Researcher: The target is phosphoribosylpyrophosphate synthetase from Cytophagia, with this sequence: MMKTNEETLSQVMATLNERGYKEQFELTEDGVNALASKQKFKPTDLKIIKKYRFDGMTNPGDESTLYSLESKGGLKGTLVISGDVNSEEHQTVLNQIPEE

The starting minibinder is: SDRKYEVLRSVFPDIKEALIDAGLDKYAKKIEAVKDDLKAVVEVLKKLSDKDLDKLIAIFKKKNPKNANRFILVVGFVLQQ

A model of the two together, with the target as the first chain:
Amino acid sequence: MMKTNEETLSQVMATLNERGYKEQFELTEDGVNALASKQKFKPTDLKIIKKYRFDGMTNPGDESTLYSLESKGGLKGTLVISGDVNSEEHQTVLNQIPEE
Amino acid sequence: SDRKYEVLRSVFPDIKEALIDAGLDKYAKKIEAVKDDLKAVVEVLKKLSDKDLDKLIAIFKKKNPKNANRFILVVGFVLQQ
């Protein structure tokens, strides 16, 4: 798929919010929390709908990765990981979230 | 709800400093003037453009990487309304 250099992290976040992805998720040690609804999810209760990568200029620490997620109950939101998404810290939980 | 405002409070000094670093001193003064009302702080931050928000994220990643994820959560909160 063609990479667009015109979309930024905040622009994609705004677009996804307009498309109904209004929840914000954050990783925990063993799962994912929804900030607004205060729900706690097992990784297997979620599904990755799309992955967006926003590269920095030179270092992995400059990059951000945005995941659009949907829960089994229909809750839609975004998860943003700043820095190296492939680190062990992030991958313990991220690897458990099914992809669509 | 309360978690989003806890996050905003935790990074408030960094936001003010990042605004100054970005040449957005007007907004740094505005959020300082209303710092005791986090809903009012959000209303000020909502006036920033997407370009300004991305510039602030870049500053956080460079100068305050430990708080960059927290600021990105604030950006998401700001963009919702």

Modeller: All structures and binding changes here are computed predictions, not measurements.

Researcher: Does changing the binder's leucine 73 to isoleucine bring stronger binding than the starting design's?

Modeller: No, predicted binding matches the start, which remains the current lead. On helix 5, Ile73 still rests against the target's Leu35 and adds a backbone hydrogen bond to its Gln24. Either branched hydrophobic side chain seems to fit.

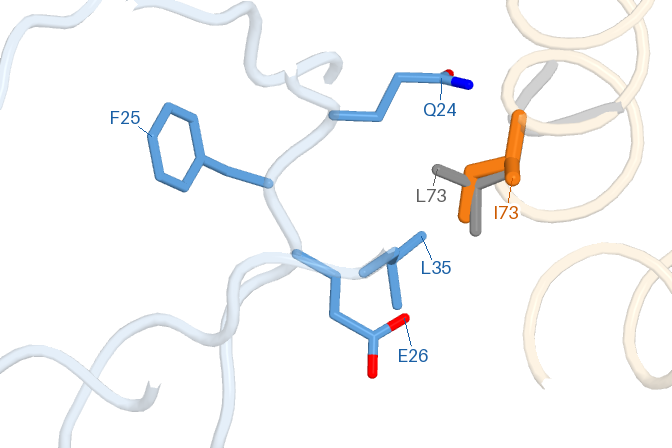
Leucine 73 to isoleucine, with the old side chain gray, the new one orange, and target residues including Gln24 and Leu35 blue. Each close-up shows one of several predicted models, with close polar atoms joined by dashes; a bond that most other predictions lack is treated as absent in the text.

Researcher: What would you anticipate from lysine 61 to arginine, leucine 73 to serine and leucine 79 to isoleucine together?

Modeller: A decline in predicted binding. In the lead, Lys61 on helix 4 hydrogen-bonds to the target's Ser64 and Asp62 backbone, while Leu73 and Leu79 on helix 5 meet target Leu35 and Ser10. The mutant cannot be placed reliably, so its contacts are unknown and no single substitution takes the blame.

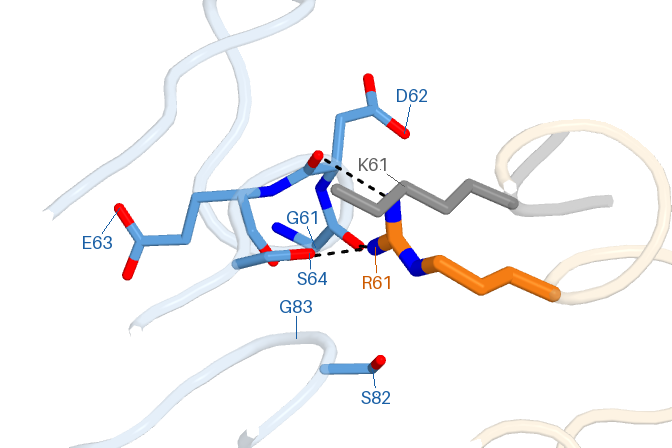
Lysine 61 to arginine, near target Asp62 and Ser64.

Researcher: Would a lysine 61 to serine mutant lose grip on the target?

Modeller: No, its modelled grip stays about the same. The short serine gives up the bonds to target Asp62 and Ser64 and only grazes Ser82, suggesting those bonds contribute little overall.

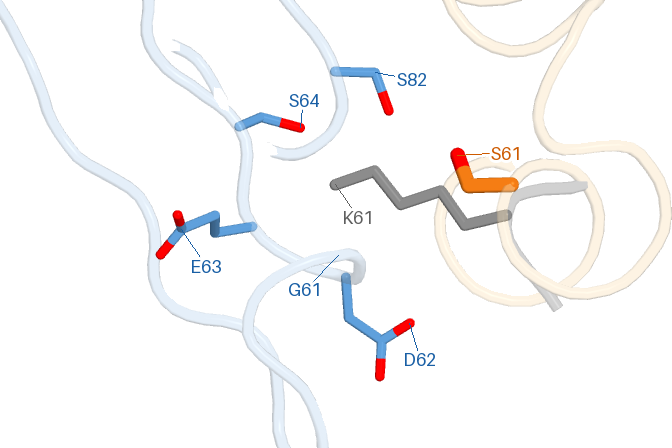
Lysine 61 to serine, near target Asp62, Ser64 and Ser82.

Researcher: Is it correct that arginine 3 to methionine outperforms the current lead?

Modeller: No, predicted performance is on par. This helix 1 residue loses its salt bridge to target Glu26, but keeps touching the target's Leu35 and reaches its Lys38. The salt bridge appears dispensable.

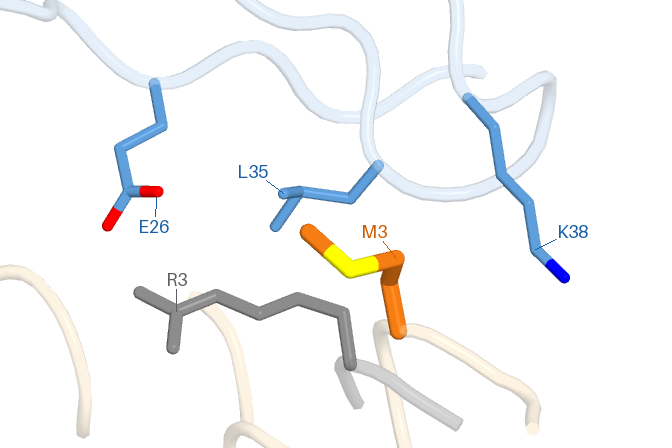
Arginine 3 to methionine, beside target Glu26, Leu35 and Lys38.

Researcher: Does combining serine 1 to tryptophan, aspartate 54 to serine and leucine 73 to asparagine strengthen binding?

Modeller: No, computed binding gets weaker. In the lead, the terminal Ser1 brushes target Lys38, Asp54 on helix 4 hydrogen-bonds to target Thr8 and Ser10, and Leu73 covers target Leu35. Disturbing the last two sites could be costly, but the mutant has no dependable bound structure, and the three effects cannot be separated.

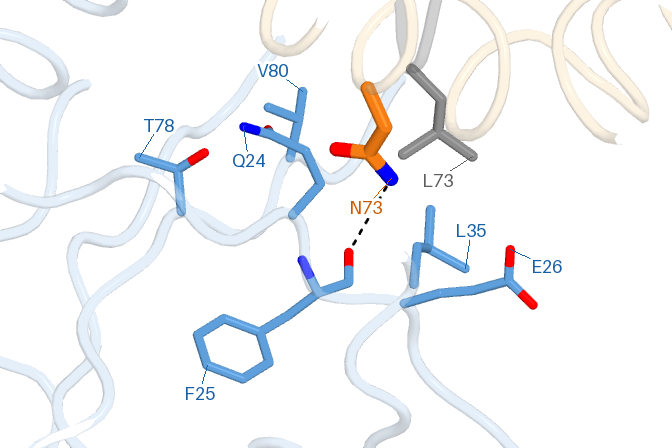
Leucine 73 to asparagine, near target Gln24, Leu35 and Val80.

Researcher: Does arginine 3 to lysine give stronger binding than the current lead?

Modeller: Yes, stronger binding is predicted, and Lys3 is carried forward. It keeps contact with target Leu35 without the Glu26 salt bridge, while the binder's Val75 gains packing against target Met13. Methionine also lost that bridge without benefit, so the local contacts do not explain the gain.

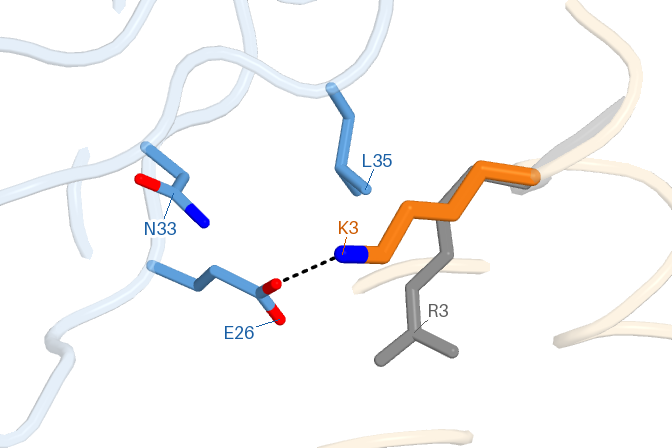
Arginine 3 to lysine, beside target Glu26 and Leu35.

Researcher: What would you expect from leucine 73 to alanine?

Modeller: A predicted decline. Leu73 lies against target Leu35 and, in this lead, makes a backbone hydrogen bond to target Gln24; alanine scarcely reaches either. The binder's Asn69 also loses packing with target Ser82, and its Gln80 loses a bond to the target's Lys22 backbone. A methyl group is probably too small to seat helix 5.

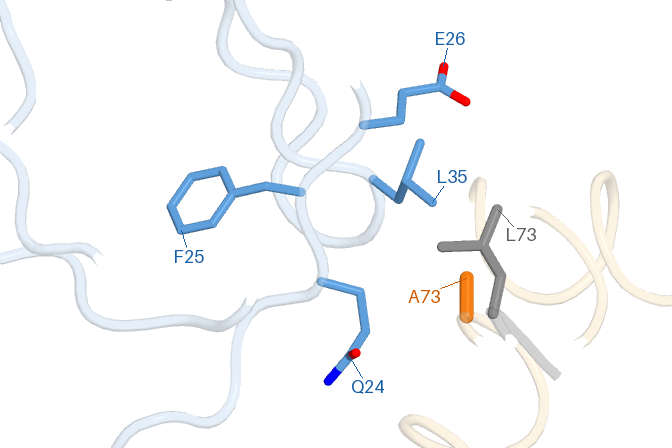
Leucine 73 to alanine, facing target Gln24 and Leu35.

Researcher: Would an isoleucine 72 to glutamate mutant lose grip?

Modeller: Yes, its predicted grip loosens greatly. Ile72 on helix 5 sits against the target's hydrophobic Met13 and Val80. Glutamate touches target Leu9, Val80 and Ser82 and hydrogen-bonds to Ser64, but leaves Met13. The binder's Asp50 loses its contacts with target Ser10 and Gln11, and its Asp54 loses a bond to the Ser10 backbone. In this background, burying a charge may cost more than the new bond repays.

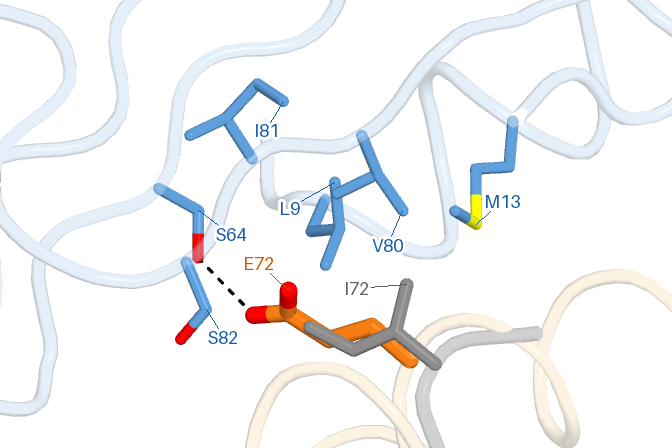
Isoleucine 72 to glutamate, among target Leu9, Met13, Ser64 and Val80.

Researcher: Is it fair to say that aspartate 50 to phenylalanine outperforms the current lead?

Modeller: Yes, it does in the predictions, and it becomes the lead. On helix 4, Phe50 keeps the backbone hydrogen bond to target Ser10 and contact with Gln11, while spreading onto Ser10 and Ala14. The binder's Ile57 and Leu73 gain packing with target Leu9 and Gln24, respectively. Either the added packing or removal of the negative charge could be responsible.

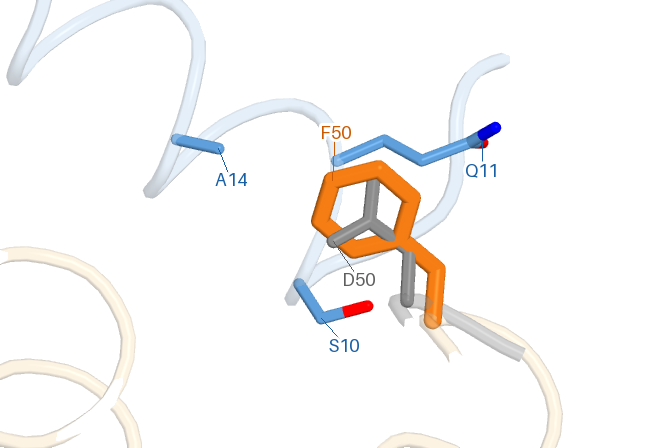
Aspartate 50 to phenylalanine, against target Ser10, Gln11 and Ala14.

Researcher: Does leucine 79 to lysine strengthen binding?

Modeller: No, modelled binding weakens. Leu79 leans on Ser10 and Ala14 of the target helix, whereas lysine finds no lasting partner, and the binder's Val75 leaves target Met13. A flexible, charged side chain seems poorly suited to this uncharged patch.

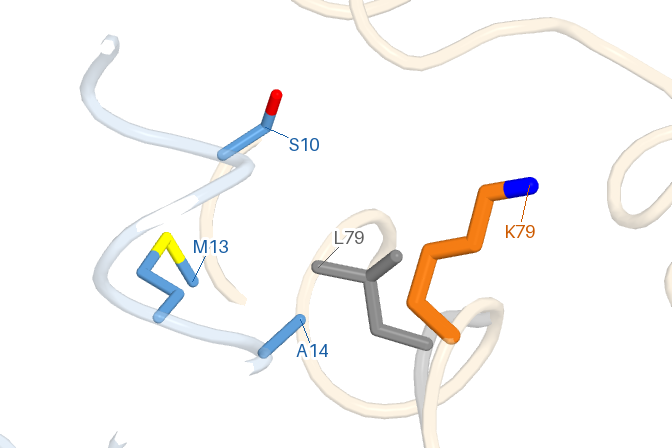
Leucine 79 to lysine, near target Ser10, Met13 and Ala14.

Researcher: Does isoleucine 72 to alanine bring stronger binding?

Modeller: No, predicted binding weakens sharply. In this lead, isoleucine spans target Leu9, Met13 and Val80; alanine reaches only Val80, probably leaving the hydrophobic patch underfilled. New contacts elsewhere, including a salt bridge from binder Arg70 to target Glu26, do not compensate.

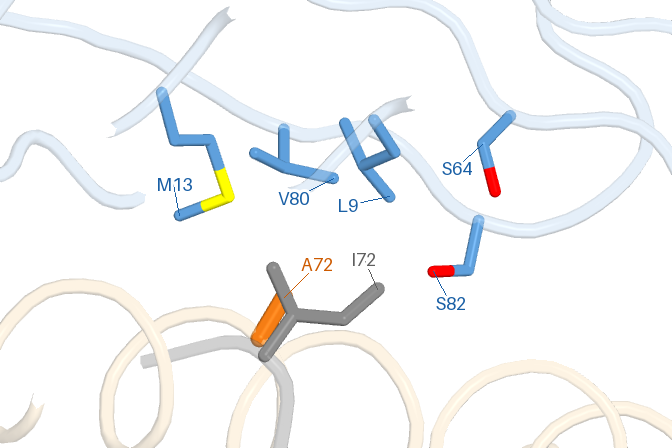
Isoleucine 72 to alanine, among target Leu9, Met13 and Val80.

Researcher: What outcome would you anticipate for leucine 73 to methionine?

Modeller: A decline in computed binding. Methionine keeps the backbone bond to target Gln24 and contact with Leu35, but its packing shifts from Gln24 to Glu26. The binder's Asn69 also loses packing with target Ser82. Since isoleucine is tolerated, shape seems to matter alongside hydrophobicity.

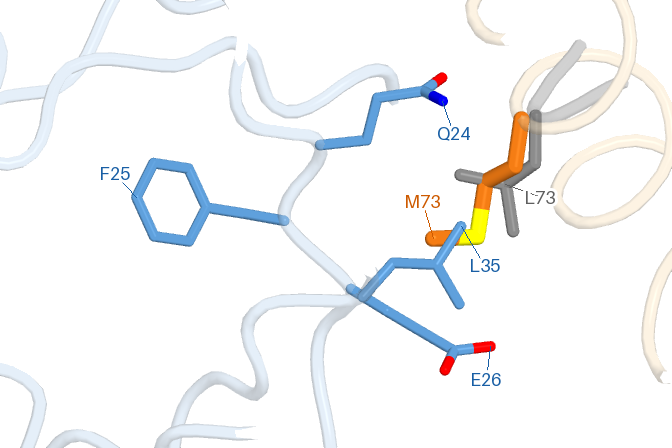
Leucine 73 to methionine, facing target Gln24, Glu26 and Leu35.

Researcher: Would lysine 4 to arginine loosen the binder's grip?

Modeller: No, its predicted grip tightens, and Arg4 joins the lead. Lys4 on helix 1 touches only target Leu35; arginine also lies against and hydrogen-bonds to target Gln24, plausibly helped by its broad guanidinium group. The binder's Lys3 and Phe77 gain backbone hydrogen bonds to target Leu35 and Gln24, respectively, although its Leu79 slips off target Ala14.

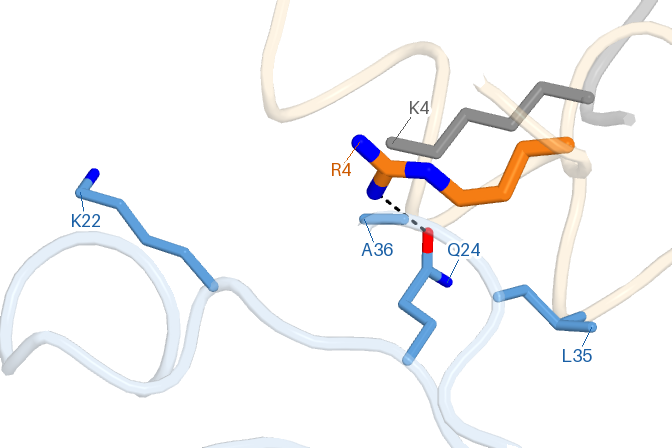
Lysine 4 to arginine, beside target Gln24 and Leu35.

Researcher: Is it correct that lysine 3 to arginine, asparagine 64 to alanine and isoleucine 72 to glutamate together outperform the current lead?

Modeller: Correct, the mutant is predicted to bind better, and all three are carried forward. Arg3 keeps lysine's contacts with target Leu35 and Lys38, and the binder's loop position 64 has no stable target contact before or after. Glu72 again trades target Met13 for Ser82 and a hydrogen bond to Ser64. The binder's Lys61 gains bonds to the target's Ser82 and Glu63 backbone, while binder Ile57 and Val75 lose packing.

Glu72 alone was strongly unfavorable in an earlier lead, so its effect may depend on the surrounding sequence. The contacts do not settle why, and no single substitution can be credited.

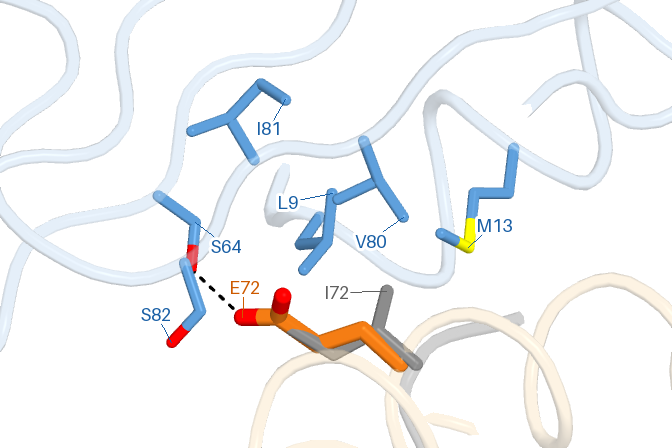
Isoleucine 72 to glutamate, near target Leu9, Ser64, Val80 and Ser82.

Researcher: Does leucine 79 to tyrosine strengthen binding?

Modeller: No, binding is expected to weaken. Tyrosine keeps contact with target Ser10, reaches Ala14 and adds a backbone hydrogen bond to Asn17, with further contacts appearing elsewhere. These gains do not explain the decline; perhaps the bulky ring fits less comfortably than leucine.

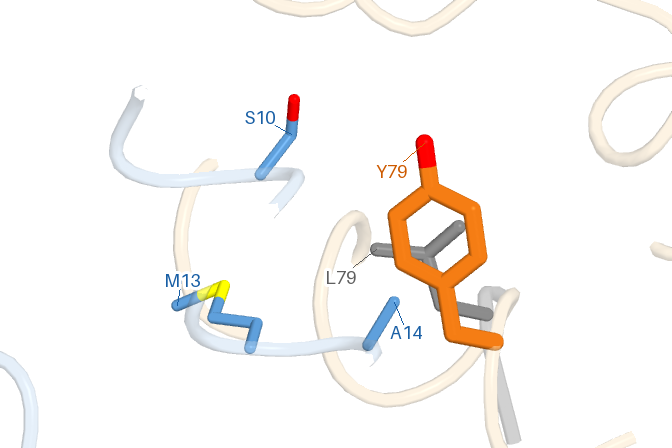
Leucine 79 to tyrosine, near target Ser10, Met13 and Ala14.

Researcher: Do arginine 4 to alanine, leucine 79 to lysine and glutamine 80 to glutamate together give stronger binding?

Modeller: No, predicted binding is far weaker. Ala4 loses target Gln24 and only skims Leu35, while Lys79 shifts from target Ser10 to Ala14. On helix 5, Glu80 still touches target Lys22 but loses the bond to its backbone and the contact with Asn17. The binder's Asp2 and Arg3 lose contacts too. Losing Arg4 and introducing Lys79 probably both contribute, given the single mutants, but their shares are unknown.

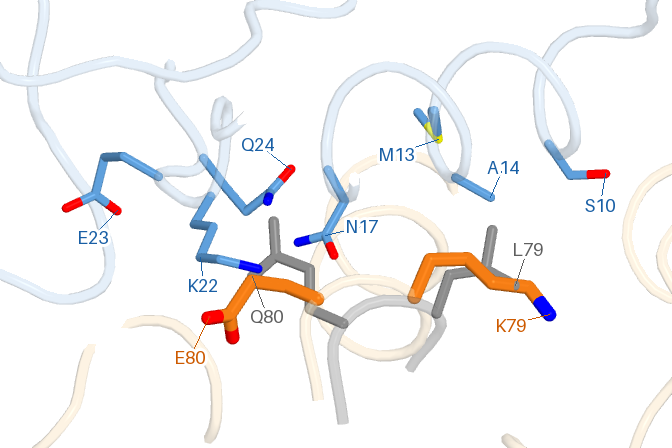
Glutamine 80 to glutamate and leucine 79 to lysine, near target Ser10, Ala14, Asn17 and Lys22.

Researcher: What would you expect from phenylalanine 50 to asparagine?

Modeller: Essentially no predicted change, so the lead keeps Phe50. Asparagine retains the backbone bond and packing with target Ser10 but loses Gln11 and Ala14, while binder Asn69 gains a bond to the target's Val80 backbone. The earlier gain here may therefore owe more to removing aspartate's charge than to adding a ring.

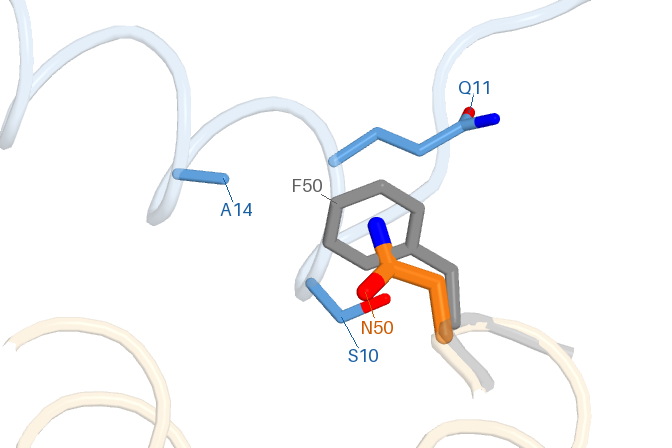
Phenylalanine 50 to asparagine, beside target Ser10, Gln11 and Ala14.

Researcher: Which design ranks best overall?

Modeller: The one carrying lysine 4 to arginine, aspartate 50 to phenylalanine, asparagine 64 to alanine and isoleucine 72 to glutamate, with position 3 back at arginine. It is predicted to bind far better than the start, with a confidently modelled interface: SDRRYEVLRSVFPDIKEALIDAGLDKYAKKIEAVKDDLKAVVEVLKKLSFKDLDKLIAIFKKKAPKNANRFELVVGFVLQQ

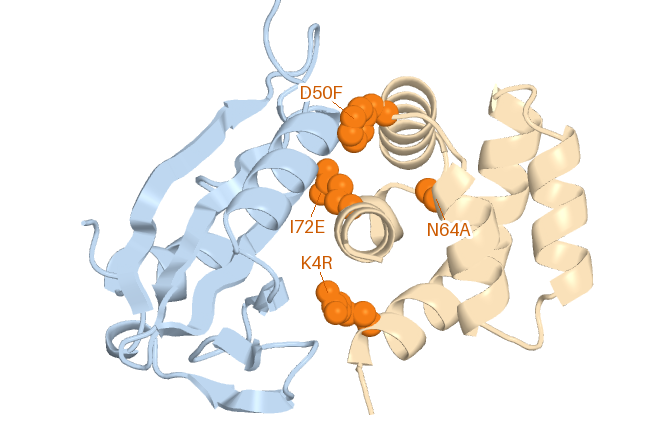
The final complex, with the target pale blue, the binder pale orange and side chains that differ from the start as orange spheres.

Researcher: What does this target want from a binder?

Modeller: The predictions favor arginine at binder position 4 and leucine or isoleucine at 73, both engaging target Gln24 and Leu35. Along the target helix bearing Ser10, they favor leucine at binder position 79 and a neutral residue at 50. Position 72 seems to need enough side chain to cover target Leu9 and Val80: isoleucine serves, while glutamate is favored only in the final combination.

The binder's Asp54 and Gln80 supply hydrogen bonds that look worth keeping, though neither is changed alone. Its Lys61 tolerates serine in the starting design, and position 3 needs no salt bridge to target Glu26. The predictions argue against alanine at 72 or 73, methionine at 73, and lysine or tyrosine at 79.